Client: A loop glutamate stands out amid the greasy side chains of this site on a bacterial aromatic ring hydroxylase. My binder is an antibody Fv.

Target: MVKKEDVMAKLKEVIDPEIGFSIVDLGLIYNVDIQNQGKKIVVDMTLTVKGCPLQYALTNMAKQKVEELEGVEEAVINLVWDPPWNPSMISDELKKRFGYATEDGK

Starting design: VH: EVKLVESGGGLVQPGGSLSLSCAASGFTFSNLYMTWVRQPPGKALEWLALIRNKENNETTEYSASVKGRFTISRDNSQSILYLQMNALRAEDSATYYCTRFNILVFGIDYWGQGTTLTVSS VL: DIQMTQSPASLSVSVGETVTITCRATKNVSNLLAWYQQKQGRSPQLLVYAASSLADGVPSRFSGSGSGTQFSLRINSLQSEDFGNYYCQHTLIRNSTFGGGTKLEIK

Consultant: That is Glu18. Binder residues carry HC or LC, for heavy or light chain, and are numbered sequentially along each; unlabelled residues are the target's. All structures and binding outcomes here are computed, with nothing measured.

Client: HC Asn102 hydrogen-bonds to Tyr100, LC Val29 grazes Val49, and LC Ile93 rests against Ile19. Does combining HC Asn102Leu, LC Val29Ile and LC Ile93Leu improve or worsen binding?

Consultant: It worsens predicted binding greatly, so the starting design remains the baseline. No reliable pose emerges to show which edit is responsible.

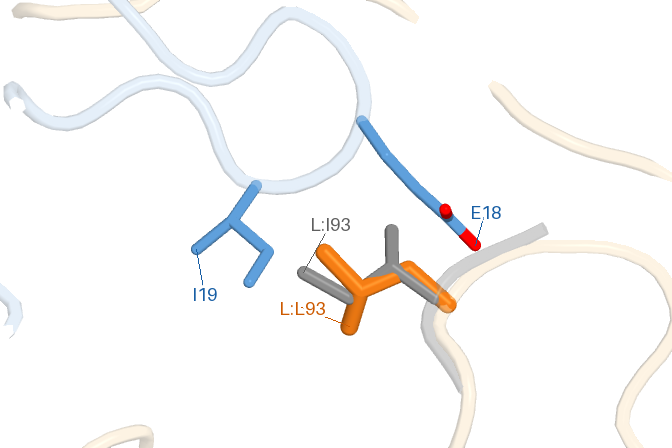
LC Ile93Leu beside Glu18 and Ile19, with the old side chain gray, the new orange and target residues blue. Throughout, dashed lines are the polar contacts of just the one model drawn; the text counts only contacts that most of the models share.

Client: HC Leu104 touches Ile90 and Lys95. Would HC Leu104Phe tighten or loosen the grip?

Consultant: Tighten it, by prediction, making this candidate the baseline. The ring keeps both contacts and adds Leu94, Phe98 and Tyr100, probably filling a hydrophobic hollow that leucine only partly occupies.

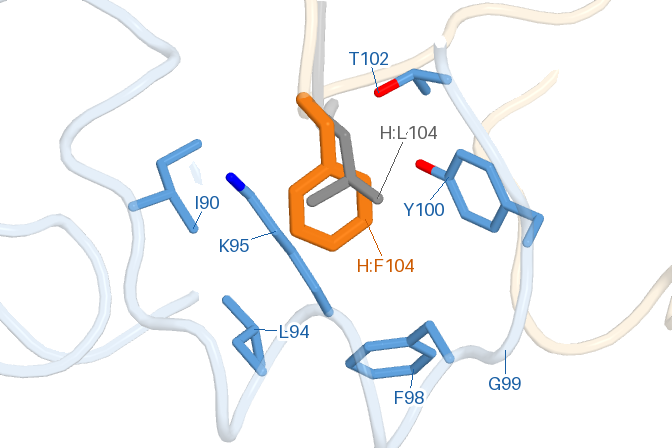
HC Leu104Phe among Ile90, Leu94, Lys95, Phe98 and Tyr100.

Client: HC Tyr33 touches Phe21 and hydrogen-bonds to Ile19's backbone, LC Leu32 meets Pro87, and LC Ile93 contacts Glu18 and Ile19. How does binding shift, if at all, with HC Tyr33Phe, LC Leu32Arg and LC Ile93Leu?

Consultant: Computed binding shifts sharply upward, and all three join the baseline. HC Phe33 keeps Phe21 but loses the hydrogen bond. LC Arg32 forms a salt bridge with Glu18 and a hydrogen bond with Thr48, while LC Leu93 keeps its neighbors and adds a backbone hydrogen bond to Glu18. Satisfying that glutamate plausibly helps, though no edit is isolated.

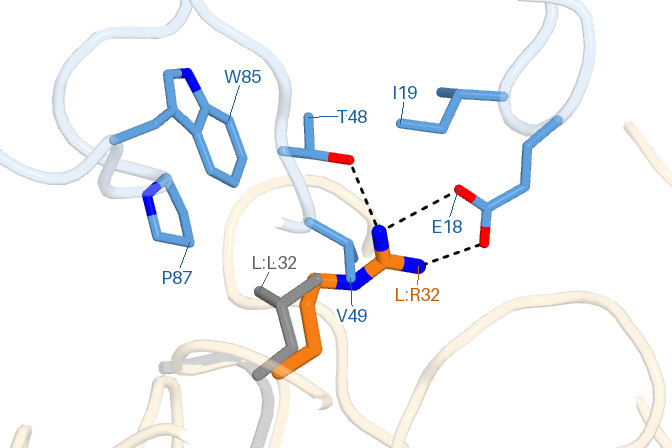
LC Leu32Arg near Glu18, Thr48 and Pro87.

Client: HC Asn53 brushes Phe21 and Phe98, HC Phe104 occupies the hollow, and LC Arg32 holds Glu18 and Thr48. Is HC Asn53Asp with HC Phe104Leu and LC Arg32Tyr an improvement or a regression?

Consultant: A large predicted regression, without a trustworthy pose. Removing both the hollow's ring and Glu18's positive partner is a likely cause.

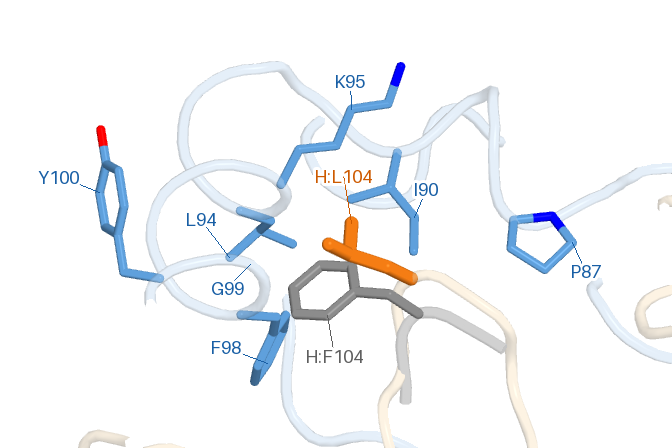
HC Phe104Leu amid Ile90, Leu94 and Lys95.

Client: HC Asn31 lies against Phe98. Explain what HC Asn31Thr does to binding.

Consultant: It leaves modelled binding about unchanged and is not kept. Threonine still meets Phe98, suggesting that either small side chain serves.

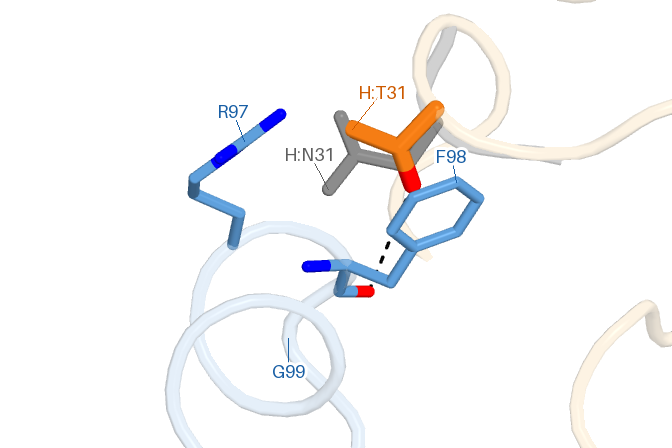
HC Asn31Thr beside Arg97 and Phe98.

Client: HC Asn56 sits against Gly20, HC Val105 skims Pro87, and LC Asn28 skims Val49 and Lys50. Do HC Asn56Phe, HC Val105Met and LC Asn28Trp together improve or worsen binding?

Consultant: They are predicted to worsen it severely. No dependable pose results; all three add bulk, so crowding is possible.

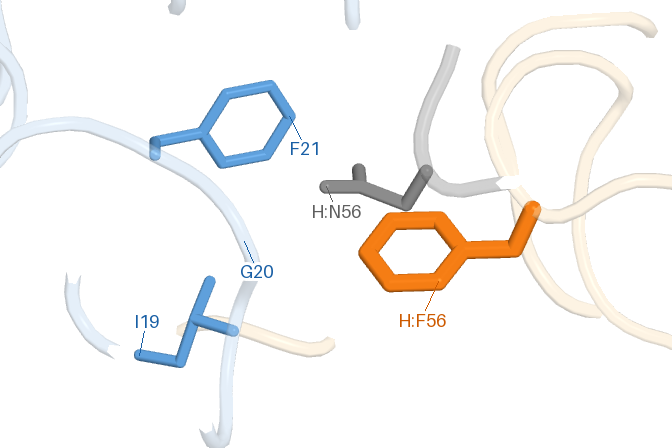
HC Asn56Phe near Ile19, Gly20 and Phe21.

Client: HC Asn53 hardly reaches Phe21 and Phe98. Would HC Asn53Phe tighten or loosen the grip?

Consultant: Loosen it considerably, the predictions say. The ring reaches both, but HC Phe33 loses Phe21, and LC Ser30 and LC Asn31 lose hydrogen bonds to the target's backbone. The new contacts seem to displace established ones.

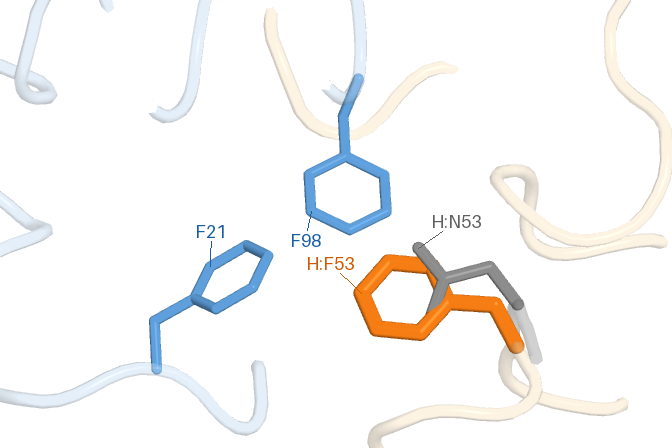
HC Asn53Phe with Phe21 and Phe98.

Client: HC Phe33 touches Phe21, HC Phe106 nestles against Ile19, Trp85 and Pro87, and LC Arg32 pairs with Glu18. How does binding shift with HC Phe33Asp, HC Phe106Trp and LC Arg32Asn?

Consultant: Steeply downward in the prediction, with no credible pose. Charge beside Phe21, an oversized ring or the missing arginine could each contribute.

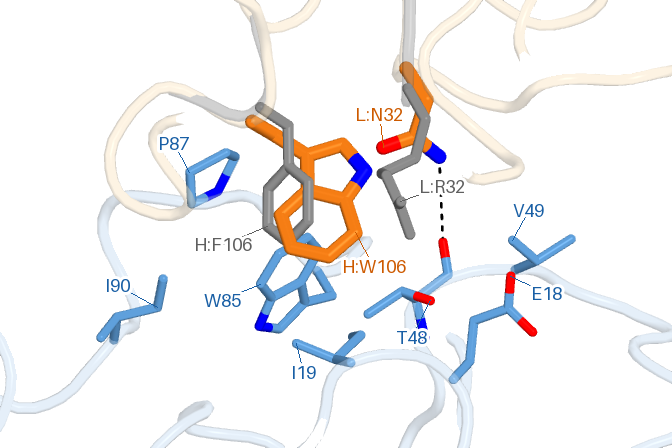
HC Phe106Trp and LC Arg32Asn around Glu18, Ile19, Trp85 and Pro87.

Client: HC Leu32 has no consistent contact with the target. Is HC Leu32Ile an improvement or a regression?

Consultant: Neither; predicted binding is on par, and the baseline stays. Isoleucine makes no lasting contact either, which probably explains the tolerance, although LC Leu92 loses Val49.

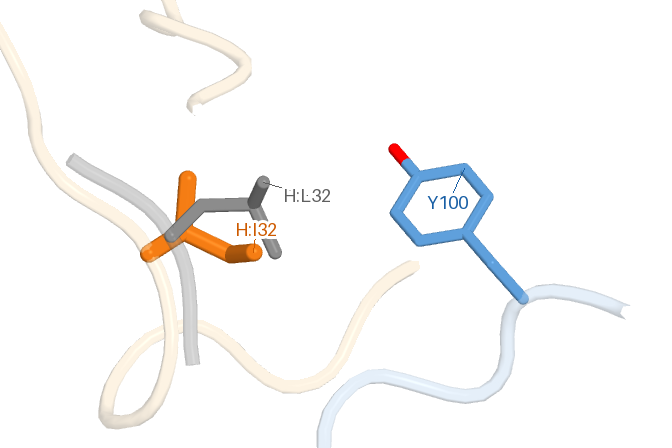
HC Leu32Ile shown with Tyr100.

Client: HC Asn31 touches Phe98, HC Phe104 fills the hollow, and LC Arg32 engages Glu18 and Thr48. Explain what HC Asn31Asp, HC Phe104Leu and LC Arg32Gln do together.

Consultant: They strongly impair computed binding. HC Asp31 gains a salt bridge to Arg97, and LC Arg94 gains one to Glu18. However, HC Leu104 contacts only Lys95 and Phe98, and LC Gln32 meets Val49 and Thr48's backbone without pairing with Glu18. The new bridges apparently cannot repay those losses.

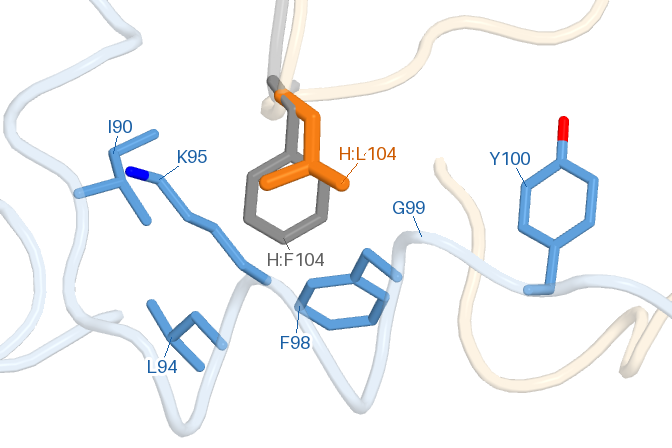
HC Phe104Leu near Leu94, Lys95 and Phe98.

Client: LC Leu93 lies against Glu18 and Ile19, its backbone bonding to Glu18. Does LC Leu93Trp improve or worsen binding?

Consultant: It worsens expected binding drastically. No convincing pose is found, but tryptophan may simply be too large beside this loop.

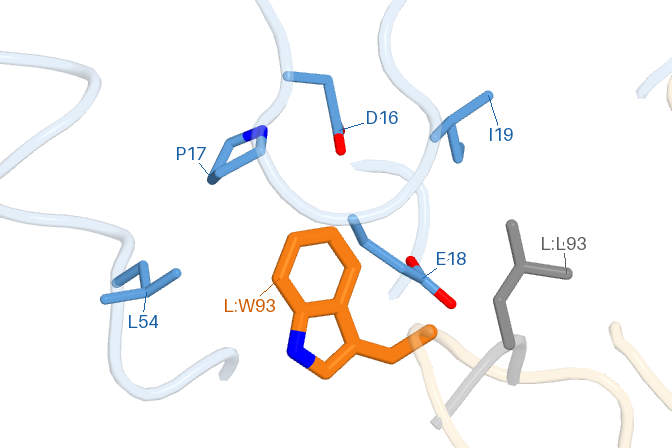
LC Leu93Trp, overlaid on the baseline's pose, near Pro17, Glu18 and Ile19.

Client: LC Leu92 touches Val49, next to LC Leu93 on Glu18 and Ile19. Would LC Leu92Thr with LC Leu93Ile tighten or loosen the grip?

Consultant: Loosen it greatly, as modelled. LC Thr92 trades Val49 for a hydrogen bond to Glu18, and LC Ile93 retains leucine's contacts. Yet HC Phe33 loses Phe21, and HC Phe106 loses Trp85 and Pro87, suggesting that light-chain edits can unseat the heavy chain.

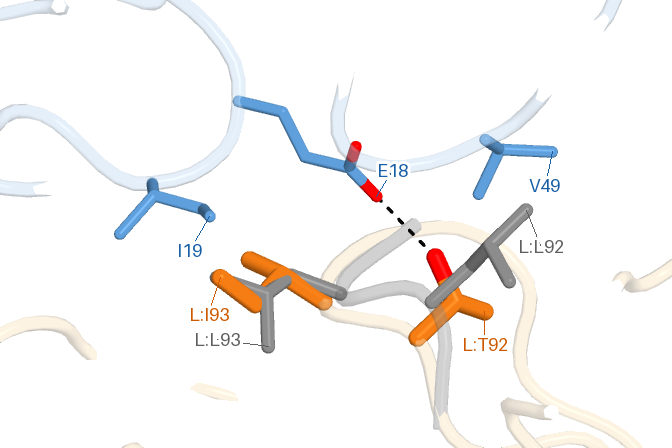
LC Leu92Thr and LC Leu93Ile beside Glu18, Ile19 and Val49.

Client: HC Glu55 forms a salt bridge with Arg97 and touches Phe98, while HC Ile103 meets Phe21. How does binding shift with HC Glu55Lys and HC Ile103Phe?

Consultant: Predicted binding shifts far downward. HC Lys55 lies against Phe21 and Arg97, and HC Phe103 leaves Phe21 for Ile19 and Phe98. Turning attraction to Arg97 into repulsion probably hurts, though the ring may share the blame.

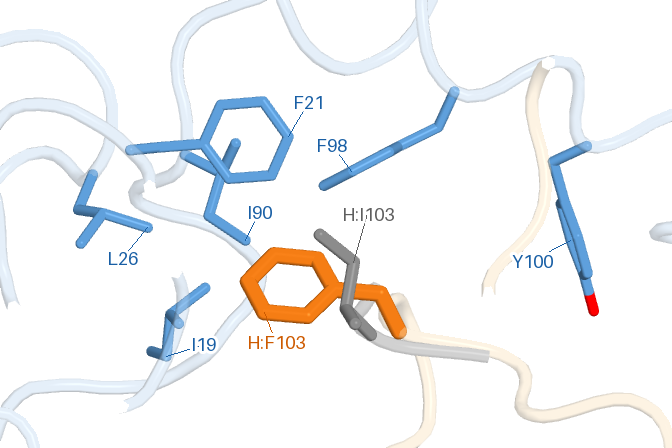
HC Ile103Phe among Ile19, Phe21 and Phe98.

Client: HC Asn102 now rests on Tyr100, and LC Leu93 on Glu18 and Ile19. Is HC Asn102Phe with LC Leu93Asn an improvement or a regression?

Consultant: A major computed regression, with the pose left uncertain. Bulk near Tyr100 or lost hydrophobic cover for Ile19 might explain it.

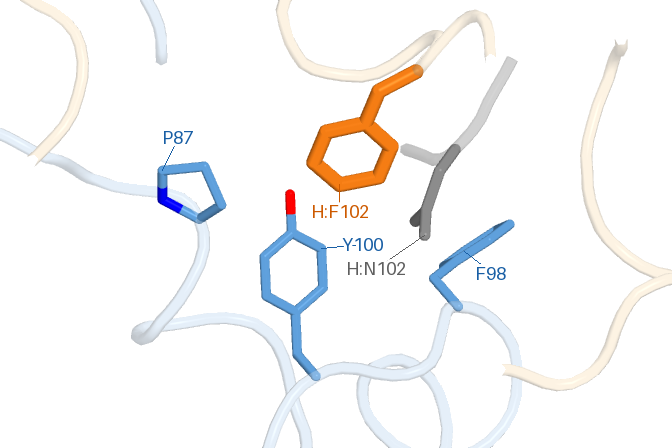
HC Asn102Phe near Pro87, Phe98 and Tyr100.

Client: HC Asn102, HC Ile103 and HC Phe104 contact Tyr100, Phe21 and the hollow, respectively. Explain what HC Asn102Ser, HC Ile103Thr and HC Phe104Leu do.

Consultant: They heavily impair predicted binding. HC Ser102 only grazes Tyr100, HC Thr103 keeps Phe21, and HC Leu104 loses Leu94. Shrinking three neighbors together probably leaves this loop too loosely fitted.

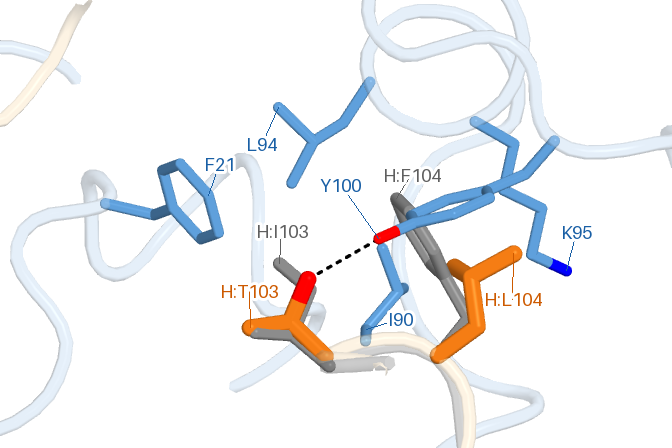
HC Ile103Thr and HC Phe104Leu with Phe21, Ile90 and Leu94.

Client: HC Asn102 leans on Tyr100, while LC Asn28 scarcely reaches Val49 and Lys50. Does HC Asn102Ser with LC Asn28Glu improve or worsen binding?

Consultant: It improves modelled binding, and both edits enter the baseline. HC Ser102 just brushes Tyr100, LC Glu28 settles against Lys50, and HC Phe104 gains Gly99. Opposite charges may help near Lys50, though no salt bridge appears and neither edit can be credited separately.

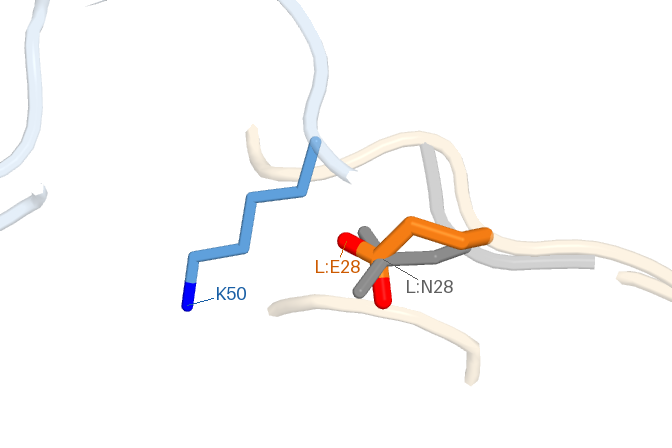
LC Asn28Glu beside Lys50.

Client: Which candidate is best overall?

Consultant: That last one, predicted to bind far better than the start, with a confidently modelled interface. It carries HC Tyr33Phe, HC Asn102Ser, HC Leu104Phe, LC Asn28Glu, LC Leu32Arg and LC Ile93Leu.

Final design: VH: EVKLVESGGGLVQPGGSLSLSCAASGFTFSNLFMTWVRQPPGKALEWLALIRNKENNETTEYSASVKGRFTISRDNSQSILYLQMNALRAEDSATYYCTRFSIFVFGIDYWGQGTTLTVSS VL: DIQMTQSPASLSVSVGETVTITCRATKEVSNRLAWYQQKQGRSPQLLVYAASSLADGVPSRFSGSGSGTQFSLRINSLQSEDFGNYYCQHTLLRNSTFGGGTKLEIK

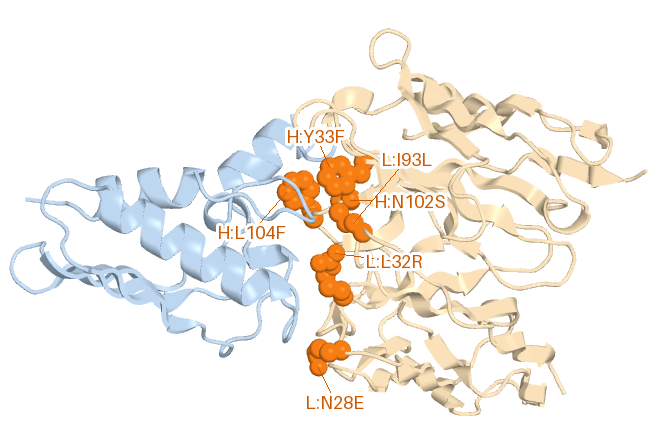
The final complex, with the target pale blue, the binder pale orange and changed side chains as orange spheres.

Client: What does this target want from a binder?

Consultant: The predictions favor phenylalanine at HC 104, reaching Ile90, Leu94, Lys95 and Phe98; that is the only gain traced to a single edit. Combined edits support arginine at LC 32 for Glu18 and Thr48, leucines at LC 92 and LC 93 for Val49 and Ile19, and glutamates at HC 55 and LC 28 facing Arg97 and Lys50. HC Phe33 and HC Ile103 give Phe21 hydrophobic cover, while HC Phe106 spans Ile19, Trp85 and Pro87.

They disfavor bulky rings at HC 53 and LC 93 and, less certainly, positive charge beside Arg97 or removing LC Arg32. A new contact is unlikely to pay if it costs the packing already in place.